The target is a DUF3284 domain-containing protein from Streptococcus. Its binding site is a helical stretch rich in hydrophobic side chains, bordered by strands and loops that carry aromatic and charged groups.

Target sequence: MKISKIGQVPIERLFATIRQSLKDDFQQNTGSILQDQDIIQGLTYTKTFGDKGQHSVKVTVEEFTAPYCYAVCFHSNRGKEHVRYQLEDLGNDQTNIEYSYEMEAGDIFVKGNQFLMEKIFSKSIKRQTNAQLEALIRCSVEPVSV

The starting minibinder has 75 residues in three helices: SELDEQIERAAAFYAALHKKLREKGFSEAEIREIMDRVLESMKVALRRIMGYSDAKARRVTAEIRRRYLEKVAAQ

Modelled complex:
């Protein structure tokens, strides 16, 4: 699944927001501060989620090429999920964001479930993803100070 | 509602899958294990793709399961 959106924001500011989100998530899940020089392909940590912390995934950075690309894999017992943000500088303080999501399933029924989600929930998925990209853009244009 | 229609369509799909697995000779125990895995994957997808809370993902998945089993029983 791929969704694109044009943001009225310079590419460097948009990517800085993505980088900060990764750093925040890393700190929240590991208790450690992630330095910019440590954000490289192969960076790995465990993320927990669910109301009781009952789910976990292994997060692996697959690509981090500032300011153009952030790709990440979430690996659990149920398979792998690949998320990719691809940025293109359009000039005039405009950036194209291409969001990609792909599930690499461990069996055919998990893969078929991805197709079911795309067929039945596609409108809701697109709405939610567009809202997330819009929030990302808004965070990138807001003043840093108070 | 949009969510109610999505639940209904997902339940119908799972009921058809259950029937097809039965026709291929899978036991009810084997089908139950397969469908438990499929529904758990749906719960994860609802949380990750749709941004549902854990509580909402469980509630929606439970309703999908309930309707799917009703459809299977009616066959």
């Amino acid at each position: 699944m791929k969704i694109s959106k044009i943001g009225q924001v310079p590419i460097e500011r948009l990517f800085a927001t993505i980088r900060q989100s990764l750093k925040d998530d890393f700190q929240q899940n590991t208790g450690s501060i992630l330095q910019d020089q440590d954000i490289i392909q192969g960076l790995t940590y465990t993320k927990t989620f669910g109301d009781k912390g009952q789910h976990s995934v292994k997060v692996t950075v697959e690509e981090f090429t500032a300011p153009y690309c952030y790709a990440v894999c979430f690996h659990s017992n149920r398979g792998k999920e690949h998320v990719r943000y691809q940025l293109e500088d359009l000039g005039n303080d405009q950036t194209n964001i291409e969001y990609s999501y792909e599930m690499e399933a461990g069996d055919i029924f998990v893969k078929g479930n991805q197709f079911l989600m795309e067929k039945i929930f596609s409108k809701s998925i697109k709405r939610q993803t567009n809202a997330q990209l819009e929030a990302l853009i808004r965070c990138s244009v807001e003043p840093v100070s108070v | 509602s949009e969510l109610d229609e999505q639940i209904e369509r997902a339940a119908a799909f799972y009921a058809a899958l259950h029937k097809k697995l039965r026709e291929k000779g899978f036991s009810e125990a084997e089908i139950r294990e397969i469908m438990d895995r499929v529904l758990e994957s749906m719960k994860v997808a609802l949380r990750r793709i749709m941004g549902y809370s854990d509580a909402k993902a469980r509630r929606v998945t439970a309703e999908i399961r309930r309707r799917y089993l009703e459809k299977v029983a009616a066959q």

All structures and effects described here are computed predictions rather than measurements, and real binding may differ.

The first candidate is I49V, on binder helix 2, where Ile49 rests against the target's Tyr101 and Ile125. The I49V form is predicted to grip the target about as tightly as the start, which remains the current lead. Its pose is too uncertain to show how the smaller valine sits.

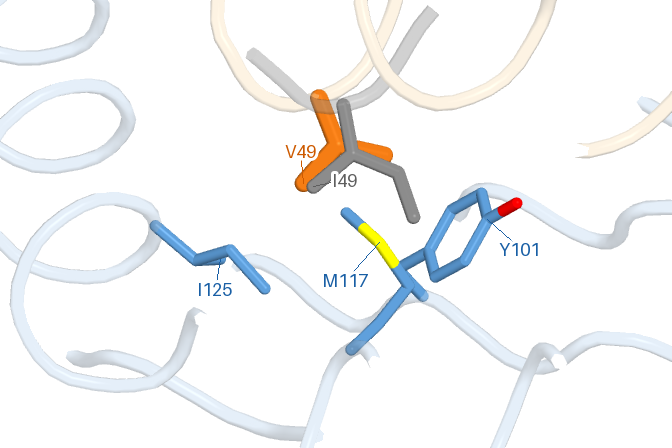
I49V near target Tyr101, Met117 and Ile125, with the old side chain gray, the new one orange and target residues blue. Only one of the repeated predictions is pictured each time, with dashes for its possible hydrogen bonds; only those that persist from model to model count as bonds in the text.

M50L changes the next binder residue, a methionine lying against target Phe121, Ser124 and Ile125. Predicted affinity goes up sharply, and this candidate becomes the current lead. Leu50 keeps those partners and adds target Met117, which binder Ile49 now also reaches. A branched, less flexible side chain probably fits this hydrophobic patch more snugly.

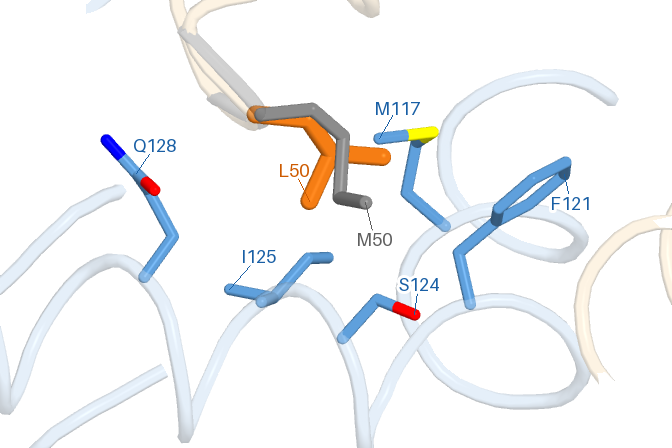
M50L among target Met117, Phe121, Ser124 and Ile125.

On binder helix 1, E2N replaces a glutamate that forms a salt bridge with target Arg127. For E2N, modelled binding is steady, and the swap is not kept. Asn2 finds no lasting partner, suggesting that this peripheral charge pair contributes little.

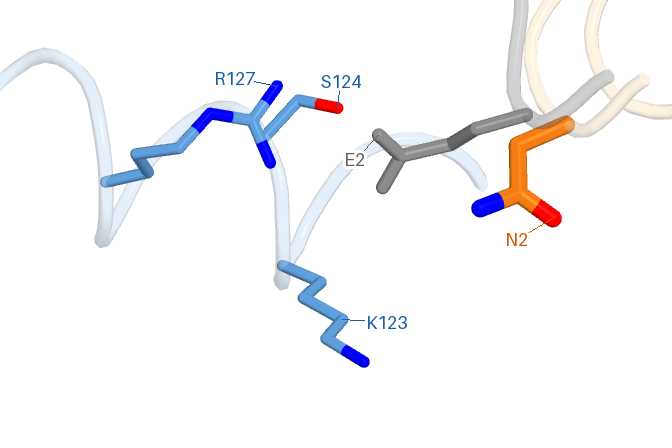
E2N near target Lys123, Ser124 and Arg127.

F13Y adds a hydroxyl to the helix 1 ring that covers target Gly112, Phe115 and Leu116. In silico, it should not appreciably alter affinity, so the current lead stands. Tyr13 gives up Gly112 but retains Phe115 and Leu116, which appears to be enough.

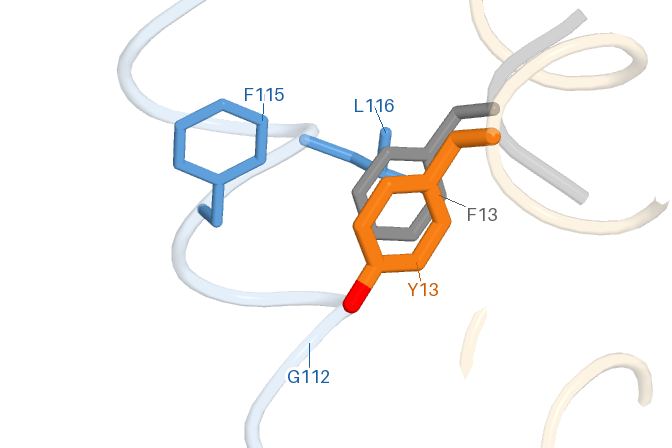
F13Y beside target Gly112, Phe115 and Leu116.

Further along helix 1, L21E puts an acid in place of a leucine that leans on target Phe109. The mutant is expected to bind less avidly than the current lead and is dropped. Glu21 only grazes target Ile108, and the salt bridge from binder Arg37 to target Asp107 disappears. A carboxylate is likely a poor substitute for hydrocarbon beside the aromatic ring.

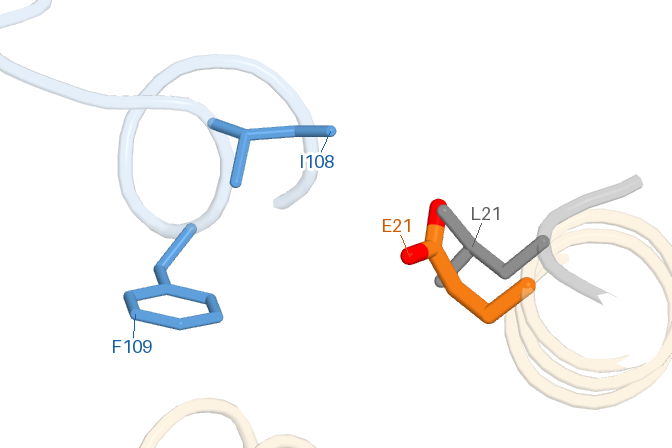
L21E beside target Ile108 and Phe109.

M42N shortens a helix 2 side chain that touches target Asn113, Leu116 and Met117. Computed affinity is maintained, and the current lead is unchanged. Asn42 loses Leu116 but stays against Met117 and hydrogen-bonds to Asn113. The new polar bond may offset the reduced packing.

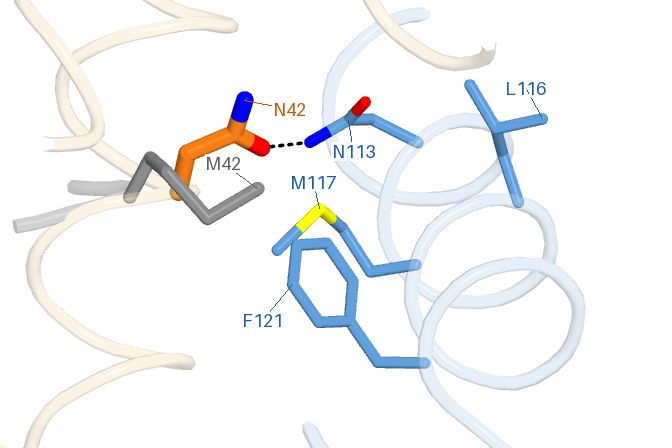
M42N with target Asn113, Leu116 and Met117.

One candidate combines E40D, V44I and D54E. On binder helix 2, Glu40 pairs with target Arg78, which Val44 just brushes. On helix 3, Asp54 hydrogen-bonds to the backbone of target Asp51 despite their like charges. This form is predicted to grip about as tightly as the current lead and is not adopted. Asp40 preserves the salt bridge, Ile44 remains marginal, and Glu54 leaves Asp51 for a faint touch on target His55. Losing a bond and a repulsion together may roughly balance out.

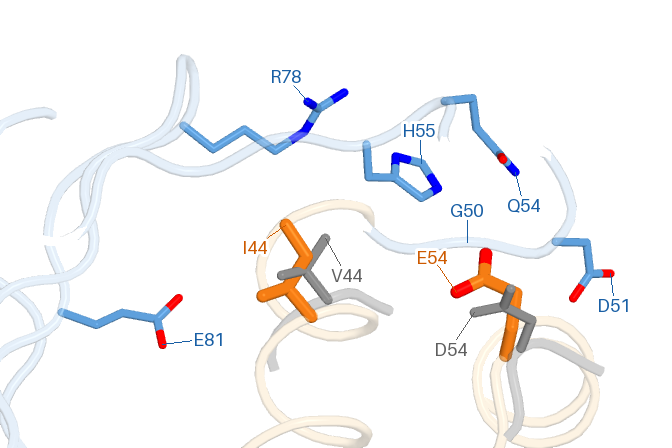
D54E and V44I near target Asp51, His55 and Arg78.

M42K introduces a positive charge where binder Met42 meets target Asn113, Leu116 and Met117. Predicted affinity goes down steeply, and methionine stays. No reliable pose emerges, so the contacts offer no explanation. Since neutral asparagine is tolerated here, the likely problem is burying a charge on a long side chain, more than polarity itself.

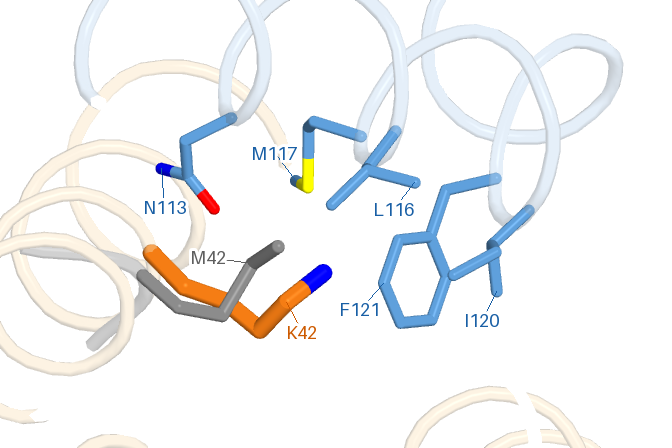
M42K with target Asn113, Leu116, Met117 and Phe121.

I49Q places an amide where binder Ile49 contacts target Tyr101, Met117 and Ile125. For I49Q, predicted binding is much higher, and the swap joins M50L in the current lead. Gln49 keeps the same packing and adds a hydrogen bond to target Gln114, while binder Val44 settles against target Phe49 and His55. Glutamine seems to suit a boundary position, with its stem against hydrophobic neighbors and its tip reaching polar ones.

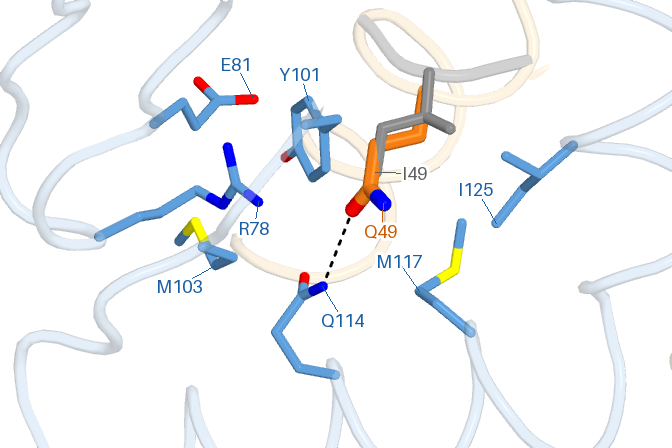
I49Q among target Tyr101, Gln114, Met117 and Ile125.

F13H puts a smaller, more polar ring where binder Phe13 covers target Gly112, Phe115 and Leu116. In silico, this should lower affinity, so phenylalanine is retained. His13 holds on to Leu116 alone. Given that tyrosine is tolerated, the position appears to favor a ring large and hydrophobic enough to cover Phe115 as well.

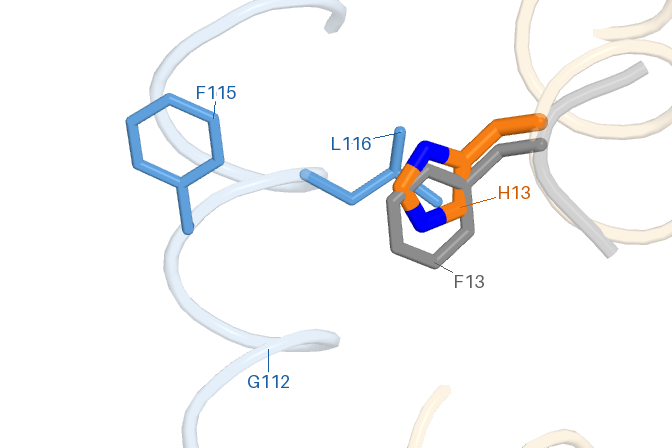
F13H beside target Gly112, Phe115 and Leu116.

A10V, S41D and R47M alter binder residues that only skim the target: Ala10 near target Leu116 and Ile120, Ser41 near target Arg78, Val110 and Asn113, and Arg47 near target Phe49, Gly50 and Asp51. The mutant is expected to bind more avidly than the current lead, and all three swaps are carried forward. On helix 1, Val10 now presses on target Ile120 and Phe121. On helix 2, Asp41 forms a salt bridge with Arg78, touches Val110 and hydrogen-bonds to Asn113, while Met47 lies against target Phe49 and His55. Each plausibly turns a loose approach into a matched contact, but their contributions cannot be separated.

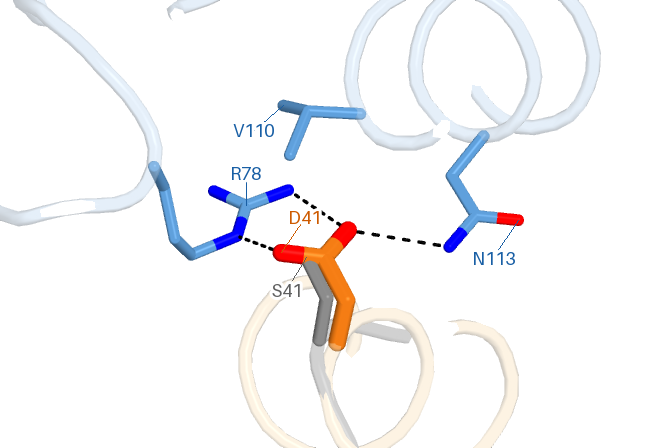
S41D with target Arg78, Val110 and Asn113.

I34P, R48P and L50K all fall in binder helix 2. Ile34 touches target Phe109, Arg48 lies along target Phe49 and Phe74 while pairing with Glu81, and Leu50 fills the patch around target Phe121. Computed affinity decreases greatly relative to the current lead, and the candidate is discarded. Pro34 still meets Phe109, but Pro48 loses the salt bridge and nearly all its packing. Lys50 hydrogen-bonds to target Ser124 and lets go of Met117. Prolines probably strain the helix, and lysine brings charge to a greasy surface, though no single swap can be blamed.

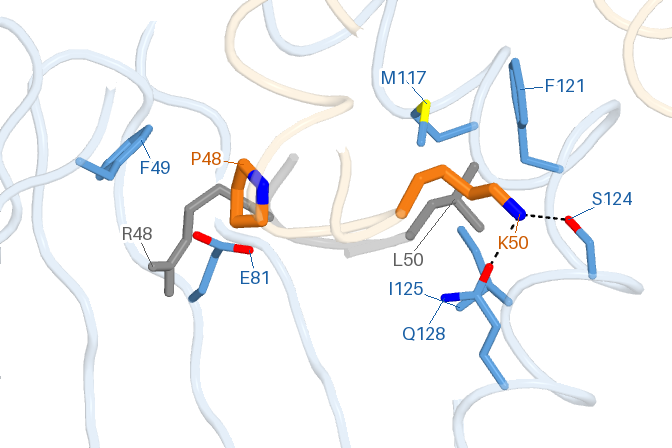
L50K and R48P with target Phe49, Glu81, Met117, Phe121 and Ser124.

D54E now comes alone, at a point where binder Asp54 contacts target Gly50, Asp51 and Gln54. The D54E form is modelled to grip about as tightly as the current lead, which stays. Glu54 keeps the hydrogen bonds to that loop and adds one to target His55, while binder Lys43 loses its own bond to His55. This looks like an even trade.

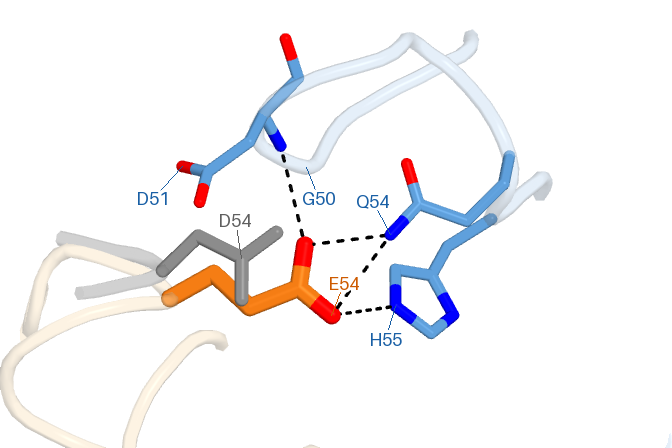
D54E beside target Gly50, Asp51, Gln54 and His55.

E2W, Q49E and D54H are applied together. Binder Glu2 pairs with target Arg127, Gln49 sits against target Tyr101, Met117 and Ile125, and Asp54 holds the loop around target Asp51. Predicted affinity goes down, and none is kept. Trp2 hardly reaches the target, His54 bonds to Asp51 but loses target Gln54, and binder Gln6 loses its bond to target Ser124. Glu49 retains its packing and gains a salt bridge with target Arg78. Partly burying that carboxylate may cost more than the bridge returns, although the other swaps could equally be responsible.

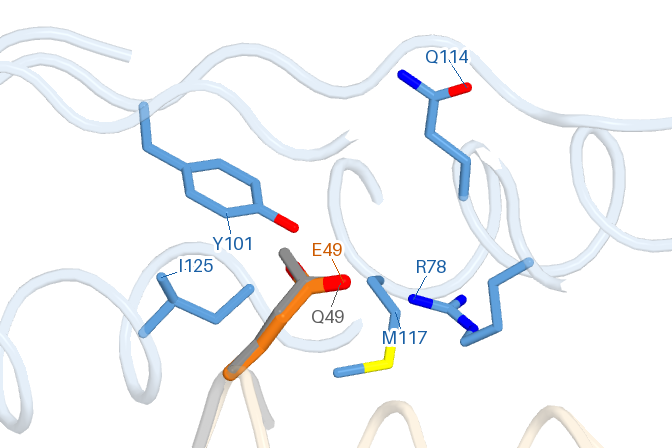
Q49E among target Arg78, Tyr101, Met117 and Ile125.

Another candidate carries R9Q, F13Y and F26L. Binder Arg9 rests on target Ile120, Phe13 covers target Phe115 and Leu116, and Phe26 lies in a binder loop without a stable target contact. For this combination, computed binding is steady, leaving the current lead in place. Gln9 and Tyr13 keep the same partners and Leu26 gains none, which likely explains the lack of change.

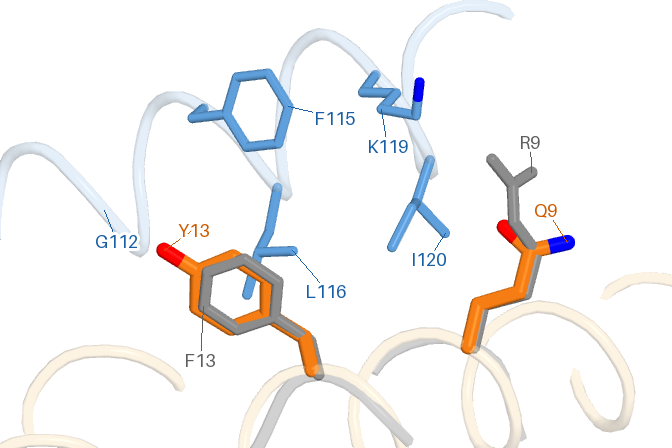
F13Y and R9Q near target Phe115, Leu116 and Ile120.

Q6N shortens a helix 1 glutamine that touches target Ile120 and Phe121 and hydrogen-bonds to Ser124. In silico, it should leave affinity about the same, and glutamine stays. Asn6 preserves the packing but loses the hydrogen bond. Binder Glu2 bonds to Ser124 instead, perhaps compensating.

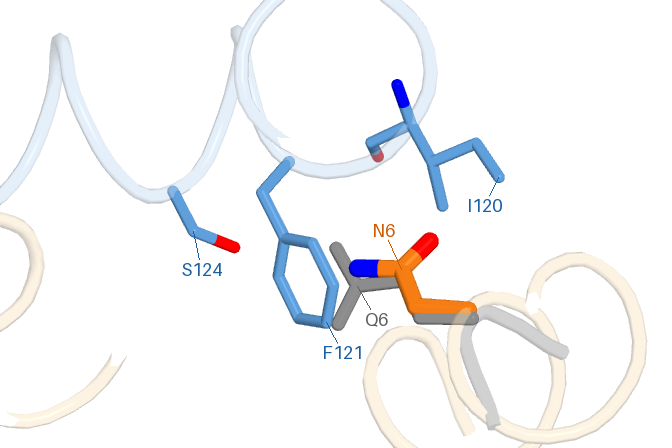
Q6N beside target Ile120, Phe121 and Ser124.

F13M, L46R and L50I change hydrophobic positions on binder helices 1 and 2. Phe13 covers target Phe115 and Leu116, while binder Leu46 and Leu50 share target Met117 and Phe121. The mutant is expected to bind far less avidly than the current lead and is set aside. Its placement is too uncertain to read contacts from. Arginine in the hydrophobic center is a reasonable suspect, but the lost ring and the altered branching may also matter.

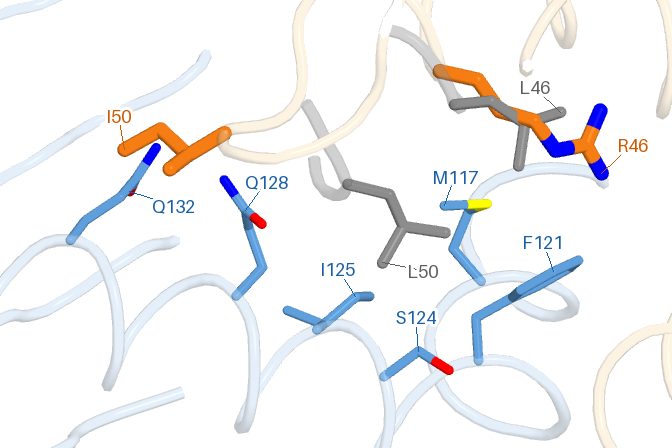
L50I and L46R laid onto the current lead's pose, near target Met117, Phe121, Ser124 and Ile125.

The best design overall carries A10V, S41D, R47M, I49Q and M50L. It is predicted to bind far better than the start, and its interface is modelled with confidence.

Final sequence: SELDEQIERVAAFYAALHKKLREKGFSEAEIREIMDRVLEDMKVALMRQLGYSDAKARRVTAEIRRRYLEKVAAQ

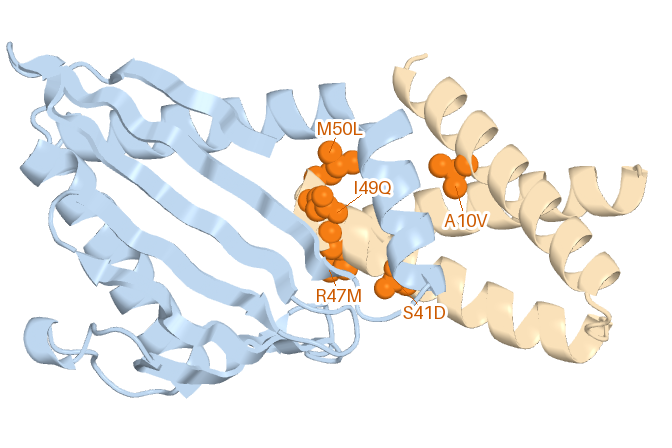
The final complex, with the target pale blue, the binder pale orange and side chains that differ from the start as orange spheres.

The predictions favor a binder whose second helix lays uncharged side chains across target Met117, Phe121 and Ile125. The clearest gains come from leucine at binder position 50 and glutamine at 49, with Leu46 packing alongside. The bond from Gln49 to target Gln114 is absent from the final model, so it may not be the whole reason glutamine is favored. Binder position 42 accepts methionine or asparagine, and position 13 prefers phenylalanine or tyrosine to histidine.

Around that center, binder Val10, Asp41 and Met47 are favored as a group. Charges fit where they have partners, as binder Asp41 does with target Arg78 and binder Arg48 with target Glu81. Binder positions 2, 6, 9 and 54 tolerate modest polar swaps. The predictions argue against lysine at binder position 42 and glutamate at 21. Less directly, because those swaps come in combinations, they also discourage charge at 46, 49 or 50 and proline within helix 2.